The starting design is a 68-residue minibinder that lays two helices against a recombinase from Flavobacteriaceae.

Target sequence: MAKKKTLKYWKNKIDKPFHEFIRRRDADNNTGYCNCVSCGKKVHFTETDAGHFIGRQHLITRYDERNVHAQCRKCNRFEYGRQYEYSIALGQELSQELLQKSKGVLKLTDPEWQEIFDEYKTKLQELKDKQNF

Starting binder: VSEREVEFFEHQLVVQFRIEAFFAVQEAGIRPTPEQIREIIRAAKERARAIAAELRALGFGRDDDDDQ

The predicted pose of the binder on its target:
């Protein structure tokens, strides 16, 4: 019967639709091109990562849409995700809010985790349906 | 307070010190070079390490808080 799932299970299940949603959200609906949040380089969304301003190990901000943007692989994989430039793109007020939020602890039940997965599965499909690429 | 908890706290301090330094530079209107940004990050790590070392010197970082 239904057994309590691990945090690793939920992260593995949610990350994929969430990351694709972010990369597509930041892309032009007609061309699929976006601008890297930290360096501004024009990159096709398929060549981006979902870069986190506050690192993914901070669970409370891991799926906060304000904390995650399309980022070219060079920026995301080097220079601490280009966090200084990222903070400029977000602006000081939002960056400070995310820093303060990141200090919190997130504990969710399996149904609450399931709701997050279902949300991004749906949001991803809706976004894909309206994009022309 | 376990050693894992001290390590996590040190990480949180690095993140906090780094981002707060970024804010201070931005508020001052300074445009740092890439090398200056790396120095800010290094300084944040050193400050966090010093605090963690002080906690360990006070006895924090054992497997558990029991001294038995």
């Amino acid at each position: 019967m239904a057994k309590k799932k691990t945090l690793k299970y939920w992260k593995n299940k949610i990350d994929k639709p969430f990351h694709e949603f972010i990369r597509r959200r930041d892309a032009d609906n007609n061309t699929g091109y976006c601008n890297c949040v930290s360096c501004g380089k024009k990159v096709h969304f398929t060549e981006t990562d979902a870069g986190h301003f506050i690192g993914r190990q901070h669970l409370i901000t891991r799926y906060d849409e304000r904390n995650v943007h399309a980022q070219c692989r060079k920026c995301n994989r080097f220079e601490y995700g280009r966090q200084y430039e990222y903070s400029i793109a977000l602006g000081q007020e939002l960056s400070q809010e995310l820093l303060q939020k990141s200090k919190g602890v997130l504990k969710l039940t399996d149904p609450e985790w399931q709701e997050i997965f279902d949300e991004y599965k749906t949001k991803l499909q809706e976004l894909k349906d309206k994009q022309n690429f | 307070v376990s050693e894992r908890e001290v390590e996590f706290f040190e990480h949180q301090l690095v993140v906090q010190f780094r981002i707060e330094a970024f804010f201070a530079v931005q508020e001052a209107g300074i445009r740092p070079t890439p090398e200056q940004i790396r120095e800010i990050i290094r300084a944040a790590k050193e400050r966090a390490r010093a605090i963690a070392a002080e906690l360990r010197a006070l006895g924090f970082g054992r497997d558990d808080d029991d001294d038995q």

The binder's first helix supplies most of the interface. Its Ile19 rests against target Phe53, Gln83 and Leu99, its Phe22 against Gln83 and Tyr84, and its Phe23 against Gln92, Ser95 and Gln96. The second helix reaches target Tyr80 and Tyr84.

All structures and binding outcomes here are computed, and none has been measured. Each trial makes swaps in the incumbent, the best binder so far, and is judged against it.

Problem: What is the expected affinity change for p.Arg18Gln with p.Pro32Lys?

Solution: A decrease. Binder Arg18 hydrogen-bonds to target Gln83, whereas glutamine bonds to the backbone of Gln83 and Tyr84. Lys32 only grazes target Tyr84, where proline sat snugly. The binder shifts, making new contacts but losing hydrogen bonds from its His11 and Gln16. The starting design remains the incumbent.

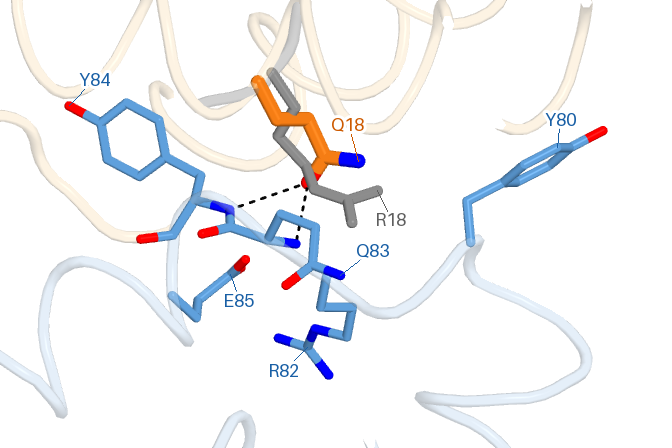
The p.Arg18Gln swap near target Gln83 and Tyr84, with the old binder laid onto the new pose (old side chain gray, new orange, target residues blue). Here and below, any dashes link polar atoms that lie close in one sampled model; the text follows the consensus of the predictions, so the two can differ.

Problem: If we make p.Phe23Tyr and p.Val25Leu, do we lose predicted affinity?

Solution: Yes, it falls sharply, and no reliable bound arrangement emerges. Binder Val25 only brushes target Tyr84, so suspicion falls on position 23, where an added hydroxyl may not fit against the target helix. Both swaps are dropped.

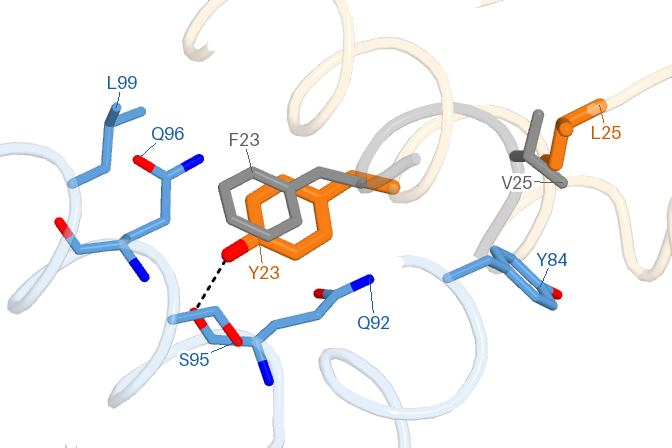
The p.Phe23Tyr and p.Val25Leu swaps beside target Tyr84, Gln92, Ser95 and Gln96.

Problem: With p.Ile19Met, p.Phe23Tyr and p.Arg38Lys, would the modelled binder hold on more firmly?

Solution: No, far less firmly, and its placement is uncertain. Binder Arg38 scarcely reaches target Glu79, but the other swaps alter central packing. Tyr23 recurs, which strengthens the suspicion without clearing the more flexible Met19. The incumbent stands.

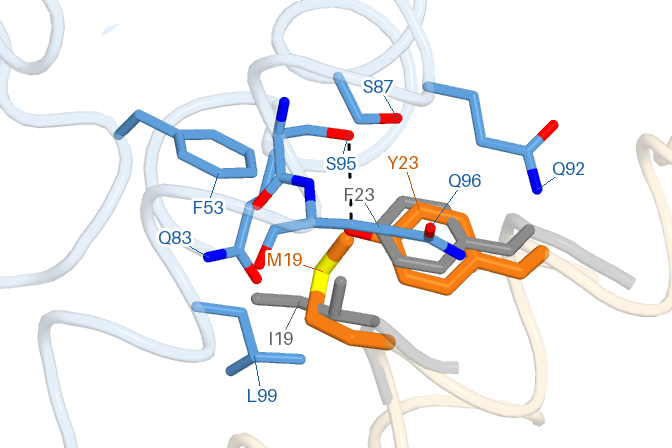
The p.Phe23Tyr and p.Ile19Met swaps among target Phe53, Gln83, Gln92 and Leu99.

Problem: Do p.His11Tyr and p.Ile30Trp weaken predicted binding?

Solution: Yes, they do. Binder Tyr11 lies against target Gln57 and His58 without histidine's hydrogen bonds to them. Trp30, like isoleucine, hardly meets target Tyr84, so the added bulk seems to offer no compensation. Neither is kept.

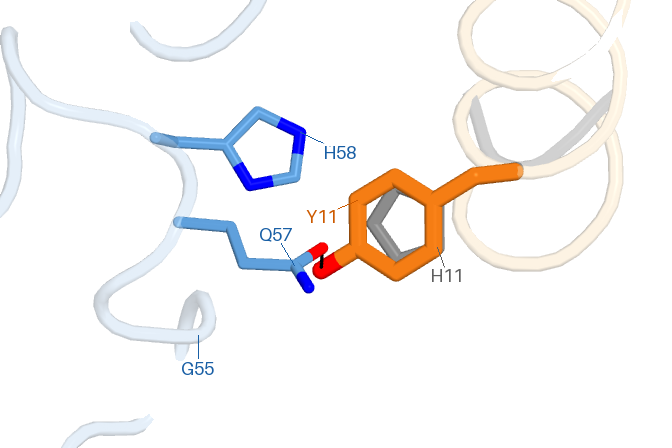
The p.His11Tyr swap beside target Gln57 and His58.

Problem: How is affinity expected to change with p.Gln12Tyr and p.Phe22Leu?

Solution: It drops steeply, with no dependable pose. Binder Gln12 is peripheral, just brushing target Lys103. The likelier cost is at position 22, where leucine cannot offer target Gln83 and Tyr84 a flat aromatic face. The incumbent stays.

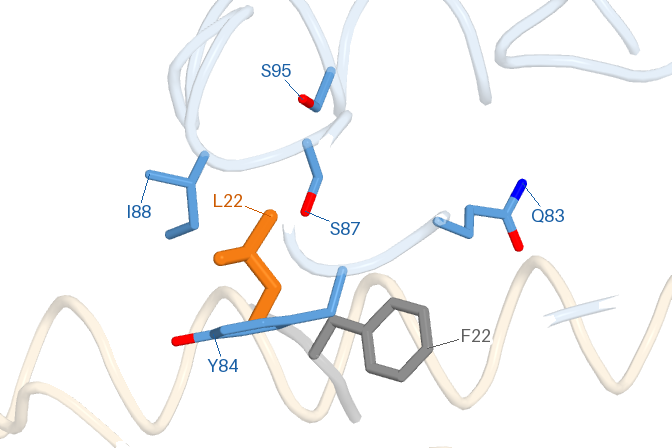
The p.Phe22Leu swap near target Gln83 and Tyr84.

Problem: If we combine p.His11Lys, p.Ile19Lys, p.Gln26Ser and p.Pro32Met, is predicted affinity lost?

Solution: Yes, a great deal, and the binder finds no convincing position. Lys19 would bring a charge to target Phe53 and Leu99, while the short Ser26 may not reach target Tyr84 or Ser87. With four contacting residues changed, blame cannot be assigned. All are discarded.

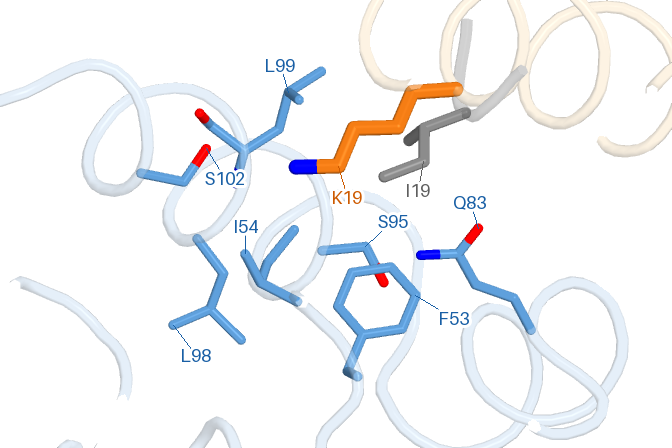
The p.Ile19Lys swap near target Phe53 and Leu99, with the variant laid onto the earlier pose.

Problem: Would p.Gln12Ser, p.Val15Gln, p.Ile19Leu and p.Lys45Arg give a firmer predicted hold?

Solution: Yes, a firmer one. Binder Val15 makes little contact, but Gln15 lies against target Ile54 and hydrogen-bonds to His58 and the Gly55 backbone. Leu19 and Arg45 preserve their predecessors' contacts, and Ser12 stays marginal. Binder His11 and Gln16 lose their hydrogen bonds. Gln15's reach into the target loop plausibly explains the gain, though it is not tested alone. This variant becomes the incumbent.

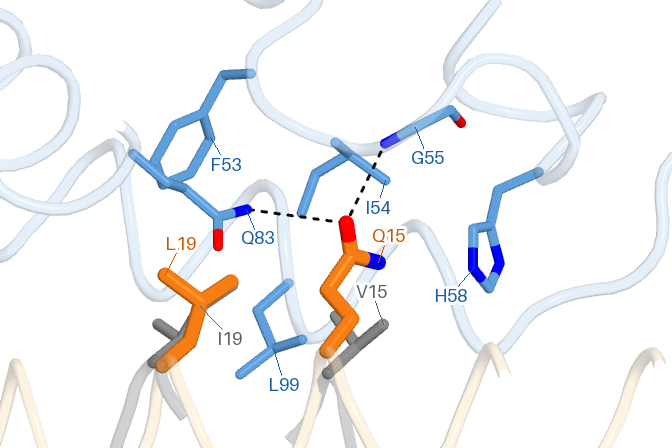
The p.Ile19Leu and p.Val15Gln swaps beside target Phe53, Ile54, Gly55 and His58.

Problem: Is modelled binding weakened by p.Ser12Gln, p.Glu20Tyr and p.Phe23Gln?

Solution: Yes, severely, leaving no trustworthy pose. Binder Ser12 and Glu20 contribute little contact, whereas Phe23 now covers target Ser95, Gln96 and Leu99. Trading that ring for a polar amide is the probable cost. The incumbent holds.

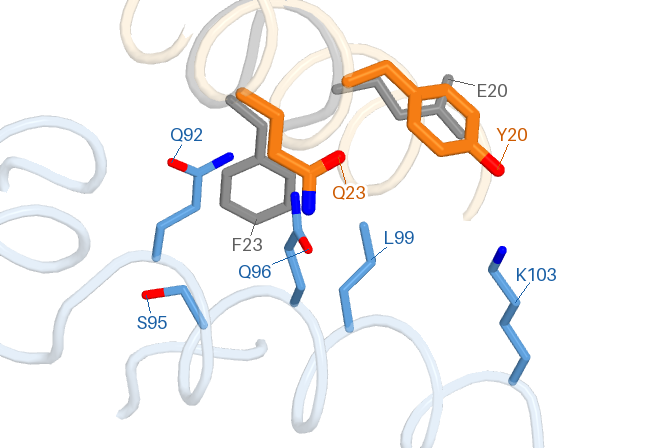
The p.Phe23Gln and p.Glu20Tyr swaps near target Ser95, Gln96 and Leu99, with the variant laid onto the earlier pose.

Problem: What affinity change is expected from p.Gln16Arg, p.Glu20Gln, p.Phe23Leu and p.Ile41Glu?

Solution: A large decrease. Binder Leu23 keeps target Ser95 and Gln96 but loses Leu99, which Gln20 only skims. Arg16 puts positive charge beside target Lys103. Glu41 gives up isoleucine's packing on target Glu79 and Tyr80. Lost packing and charge repulsion may both contribute, and nothing carries forward.

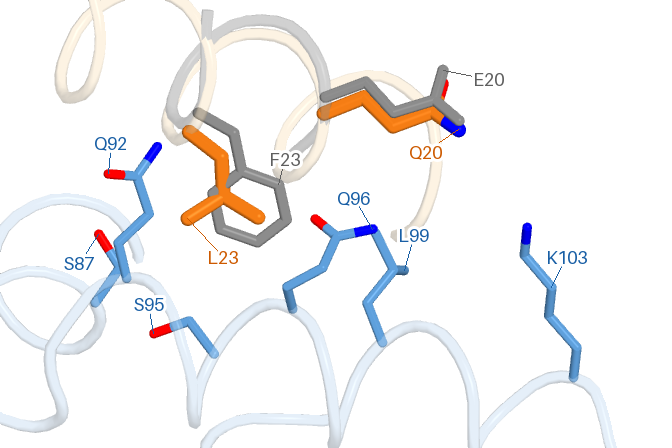
The p.Phe23Leu and p.Glu20Gln swaps beside target Ser95, Gln96 and Leu99.

Problem: If we make p.Gln26Thr, p.Pro34Asn, p.Ile37Lys and p.Ile41Ala, does computed affinity fall?

Solution: Yes, steeply. Binder Thr26 loses glutamine's hydrogen bond to target Ser87 and most of its contact with Tyr84 and Ile88. Ala41 and Asn34 make no lasting contact, and Gln15 loosens from the target loop. Lys37 gains a salt bridge to target Glu85, albeit near the positive Arg82, but the losses apparently outweigh it. The incumbent is unchanged.

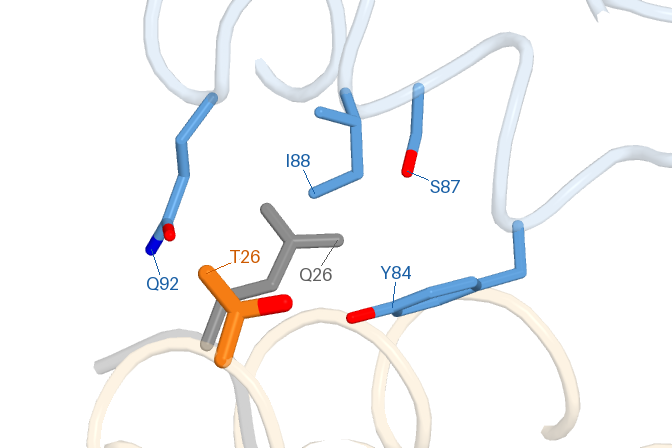
The p.Gln26Thr swap near target Tyr84, Ser87 and Ile88.

Problem: With p.Gln16Ser, p.Arg18Gln and p.Glu27Asp, is a firmer grip predicted?

Solution: No, a much weaker one. Binder Ser16 gains a hydrogen bond to target Gln57, and Asp27 stays marginal. Gln18 again bonds to target backbone, now at Tyr80 and Gln83, and again the binder shifts, costing Gln15 its loop contacts. Glutamine at 18 may favor a poorer placement. These swaps are set aside.

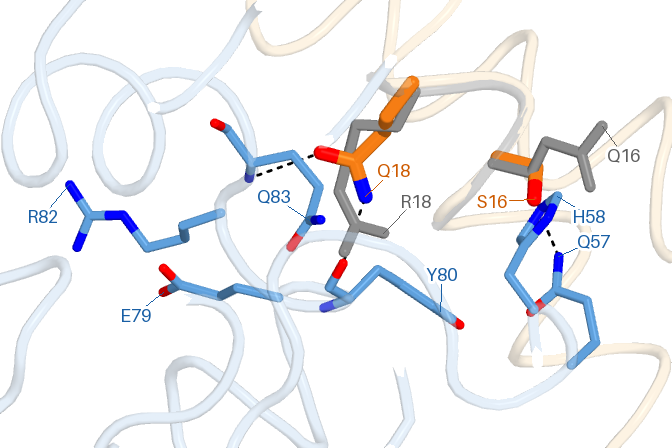
The p.Arg18Gln and p.Gln16Ser swaps near target Gln57, Tyr80 and Gln83, with the old binder laid onto the new pose.

Problem: Do p.Gln16Asp and p.Leu19Asn weaken computed binding?

Solution: Yes, greatly, and no credible pose results. Binder Asp16 might complement target Lys103, but Asn19 puts a small polar group where leucine meets target Phe53 and Leu99, probably a poor match. The incumbent stays.

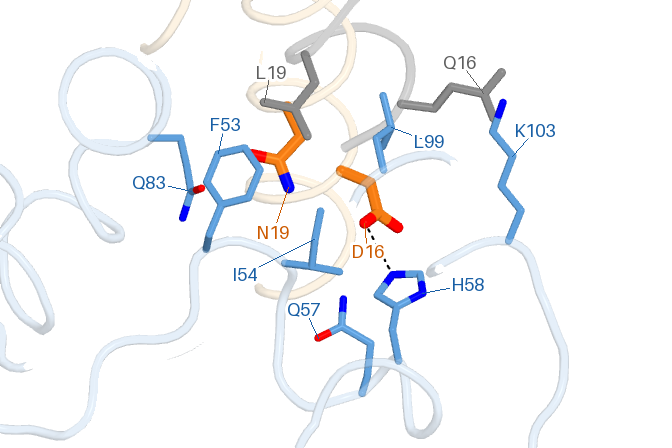
The p.Leu19Asn and p.Gln16Asp swaps near target Phe53, Leu99 and Lys103.

Problem: What is the expected affinity change for p.His11Met with p.Arg18Met?

Solution: An increase. Binder Met11 settles against target Gln57, which histidine by now only grazes. Met18 packs against target Gln83, giving up arginine's hydrogen bond there and its contact with Tyr80. Binder Ser12 gains a hydrogen bond to target His58, though other contacts fade, including a salt bridge to Glu79. Flexible nonpolar chains may suit these spots, but the contacts do not clearly explain the gain. Both swaps join the incumbent.

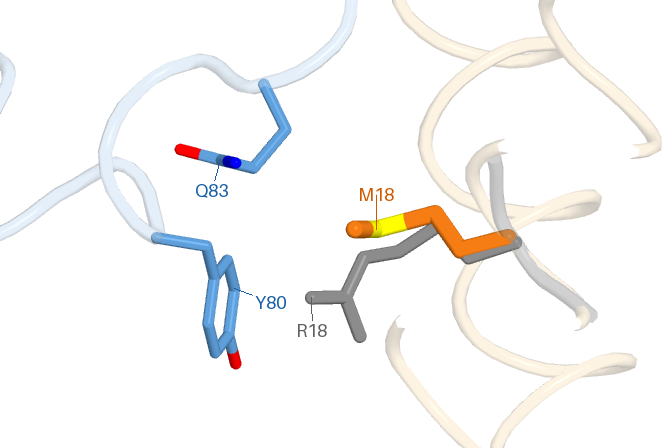
The p.Arg18Met swap beside target Tyr80 and Gln83.

Problem: If we make p.Gln26Asn, p.Ile37Lys and p.Arg45Glu, do we lose predicted affinity?

Solution: No, we gain it. Binder Asn26 trades contacts with target Tyr84, Ser87 and Ile88 for a hydrogen bond to Gln92. Lys37 keeps the packing on target Tyr84 and forms salt bridges to Glu79 and Glu85, despite nearby Arg82. Glu45 hydrogen-bonds to target Tyr80, from which arginine has drifted. Lys37 also appears in an earlier losing variant, so its company evidently matters. All three enter the incumbent.

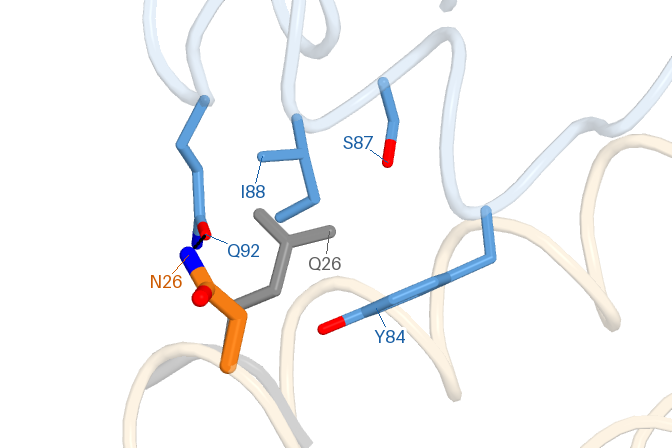
The p.Gln26Asn swap near target Tyr84, Ser87 and Gln92.

Problem: Would p.Phe8Ala, p.Met11Phe, p.Phe22Met and p.Glu27Asp tighten the modelled hold?

Solution: No, it loosens greatly, and the pose is unresolved. Binder Ala8 removes a ring from target Gln57, while Phe11 adds one nearby. Met22 removes the ring against target Tyr84, and Asp27 may be too short for glutamate's hydrogen bond to target Gln92. No single cause can be isolated, and none is kept.

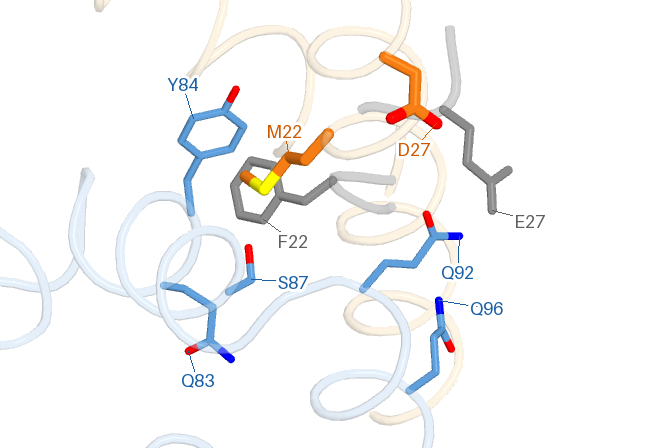
The p.Phe22Met and p.Glu27Asp swaps near target Gln83, Tyr84 and Gln92.

Problem: Do p.Phe8Tyr and p.Glu45Thr weaken predicted binding?

Solution: Yes, they do. Binder Tyr8 keeps its packing and adds a hydrogen bond to the backbone of target Gln57. Thr45, however, loses target Tyr80, probably for lack of reach, and Lys37 loses its salt bridge to Glu79. The incumbent stands.

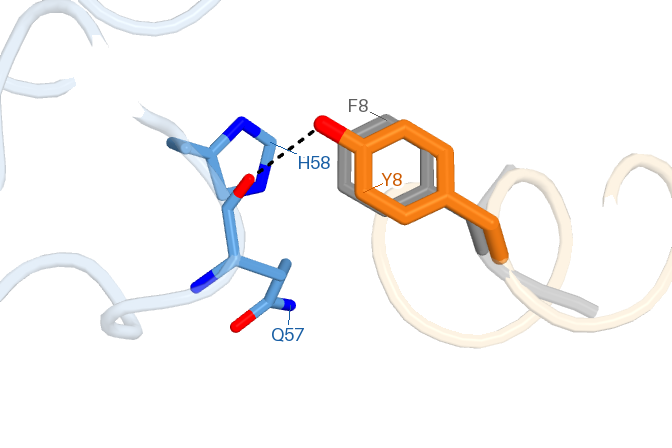
The p.Phe8Tyr swap beside target Gln57 and His58.

The best design is the incumbent completed by p.Gln26Asn, p.Ile37Lys and p.Arg45Glu. It is predicted to bind far better than the start, with a confidently modelled interface.

Final binder: VSEREVEFFEMSLVQQFMLEAFFAVNEAGIRPTPEQKREIIRAAEERARAIAAELRALGFGRDDDDDQ

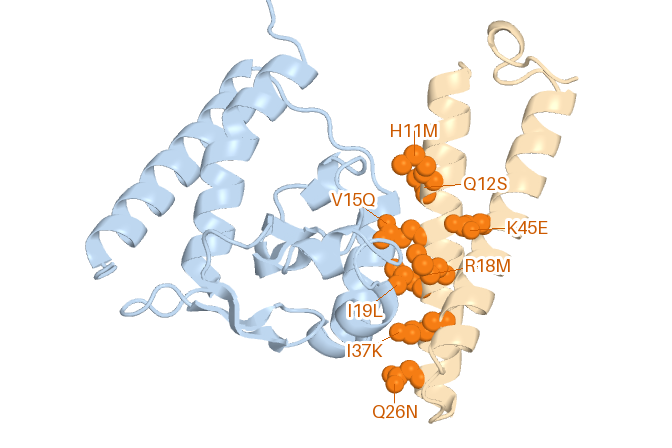
The final complex, with the target pale blue, the binder pale orange and side chains that differ from the start as orange spheres.

Although no swap is tested alone, the predictions favor a nonpolar core on the binder's first helix: leucine or isoleucine at 19 against target Phe53 and Leu99, and phenylalanine at both 22 and 23 against Tyr84 and the Gln92 to Gln96 stretch. Around it they favor binder Gln15 bonding to the target loop at Phe53 and Gly55, Met18 against Gln83, and Asn26 and Glu27 bonding to Gln92. On the second helix they favor Lys37 between target Glu79 and Glu85, Ile41 against Tyr80, and a side chain at 45 long enough to hydrogen-bond to that tyrosine. They argue against polar or charged residues at binder position 19, any tested replacement of Phe22 or Phe23, glutamine at 18, and alanine or glutamate at 41.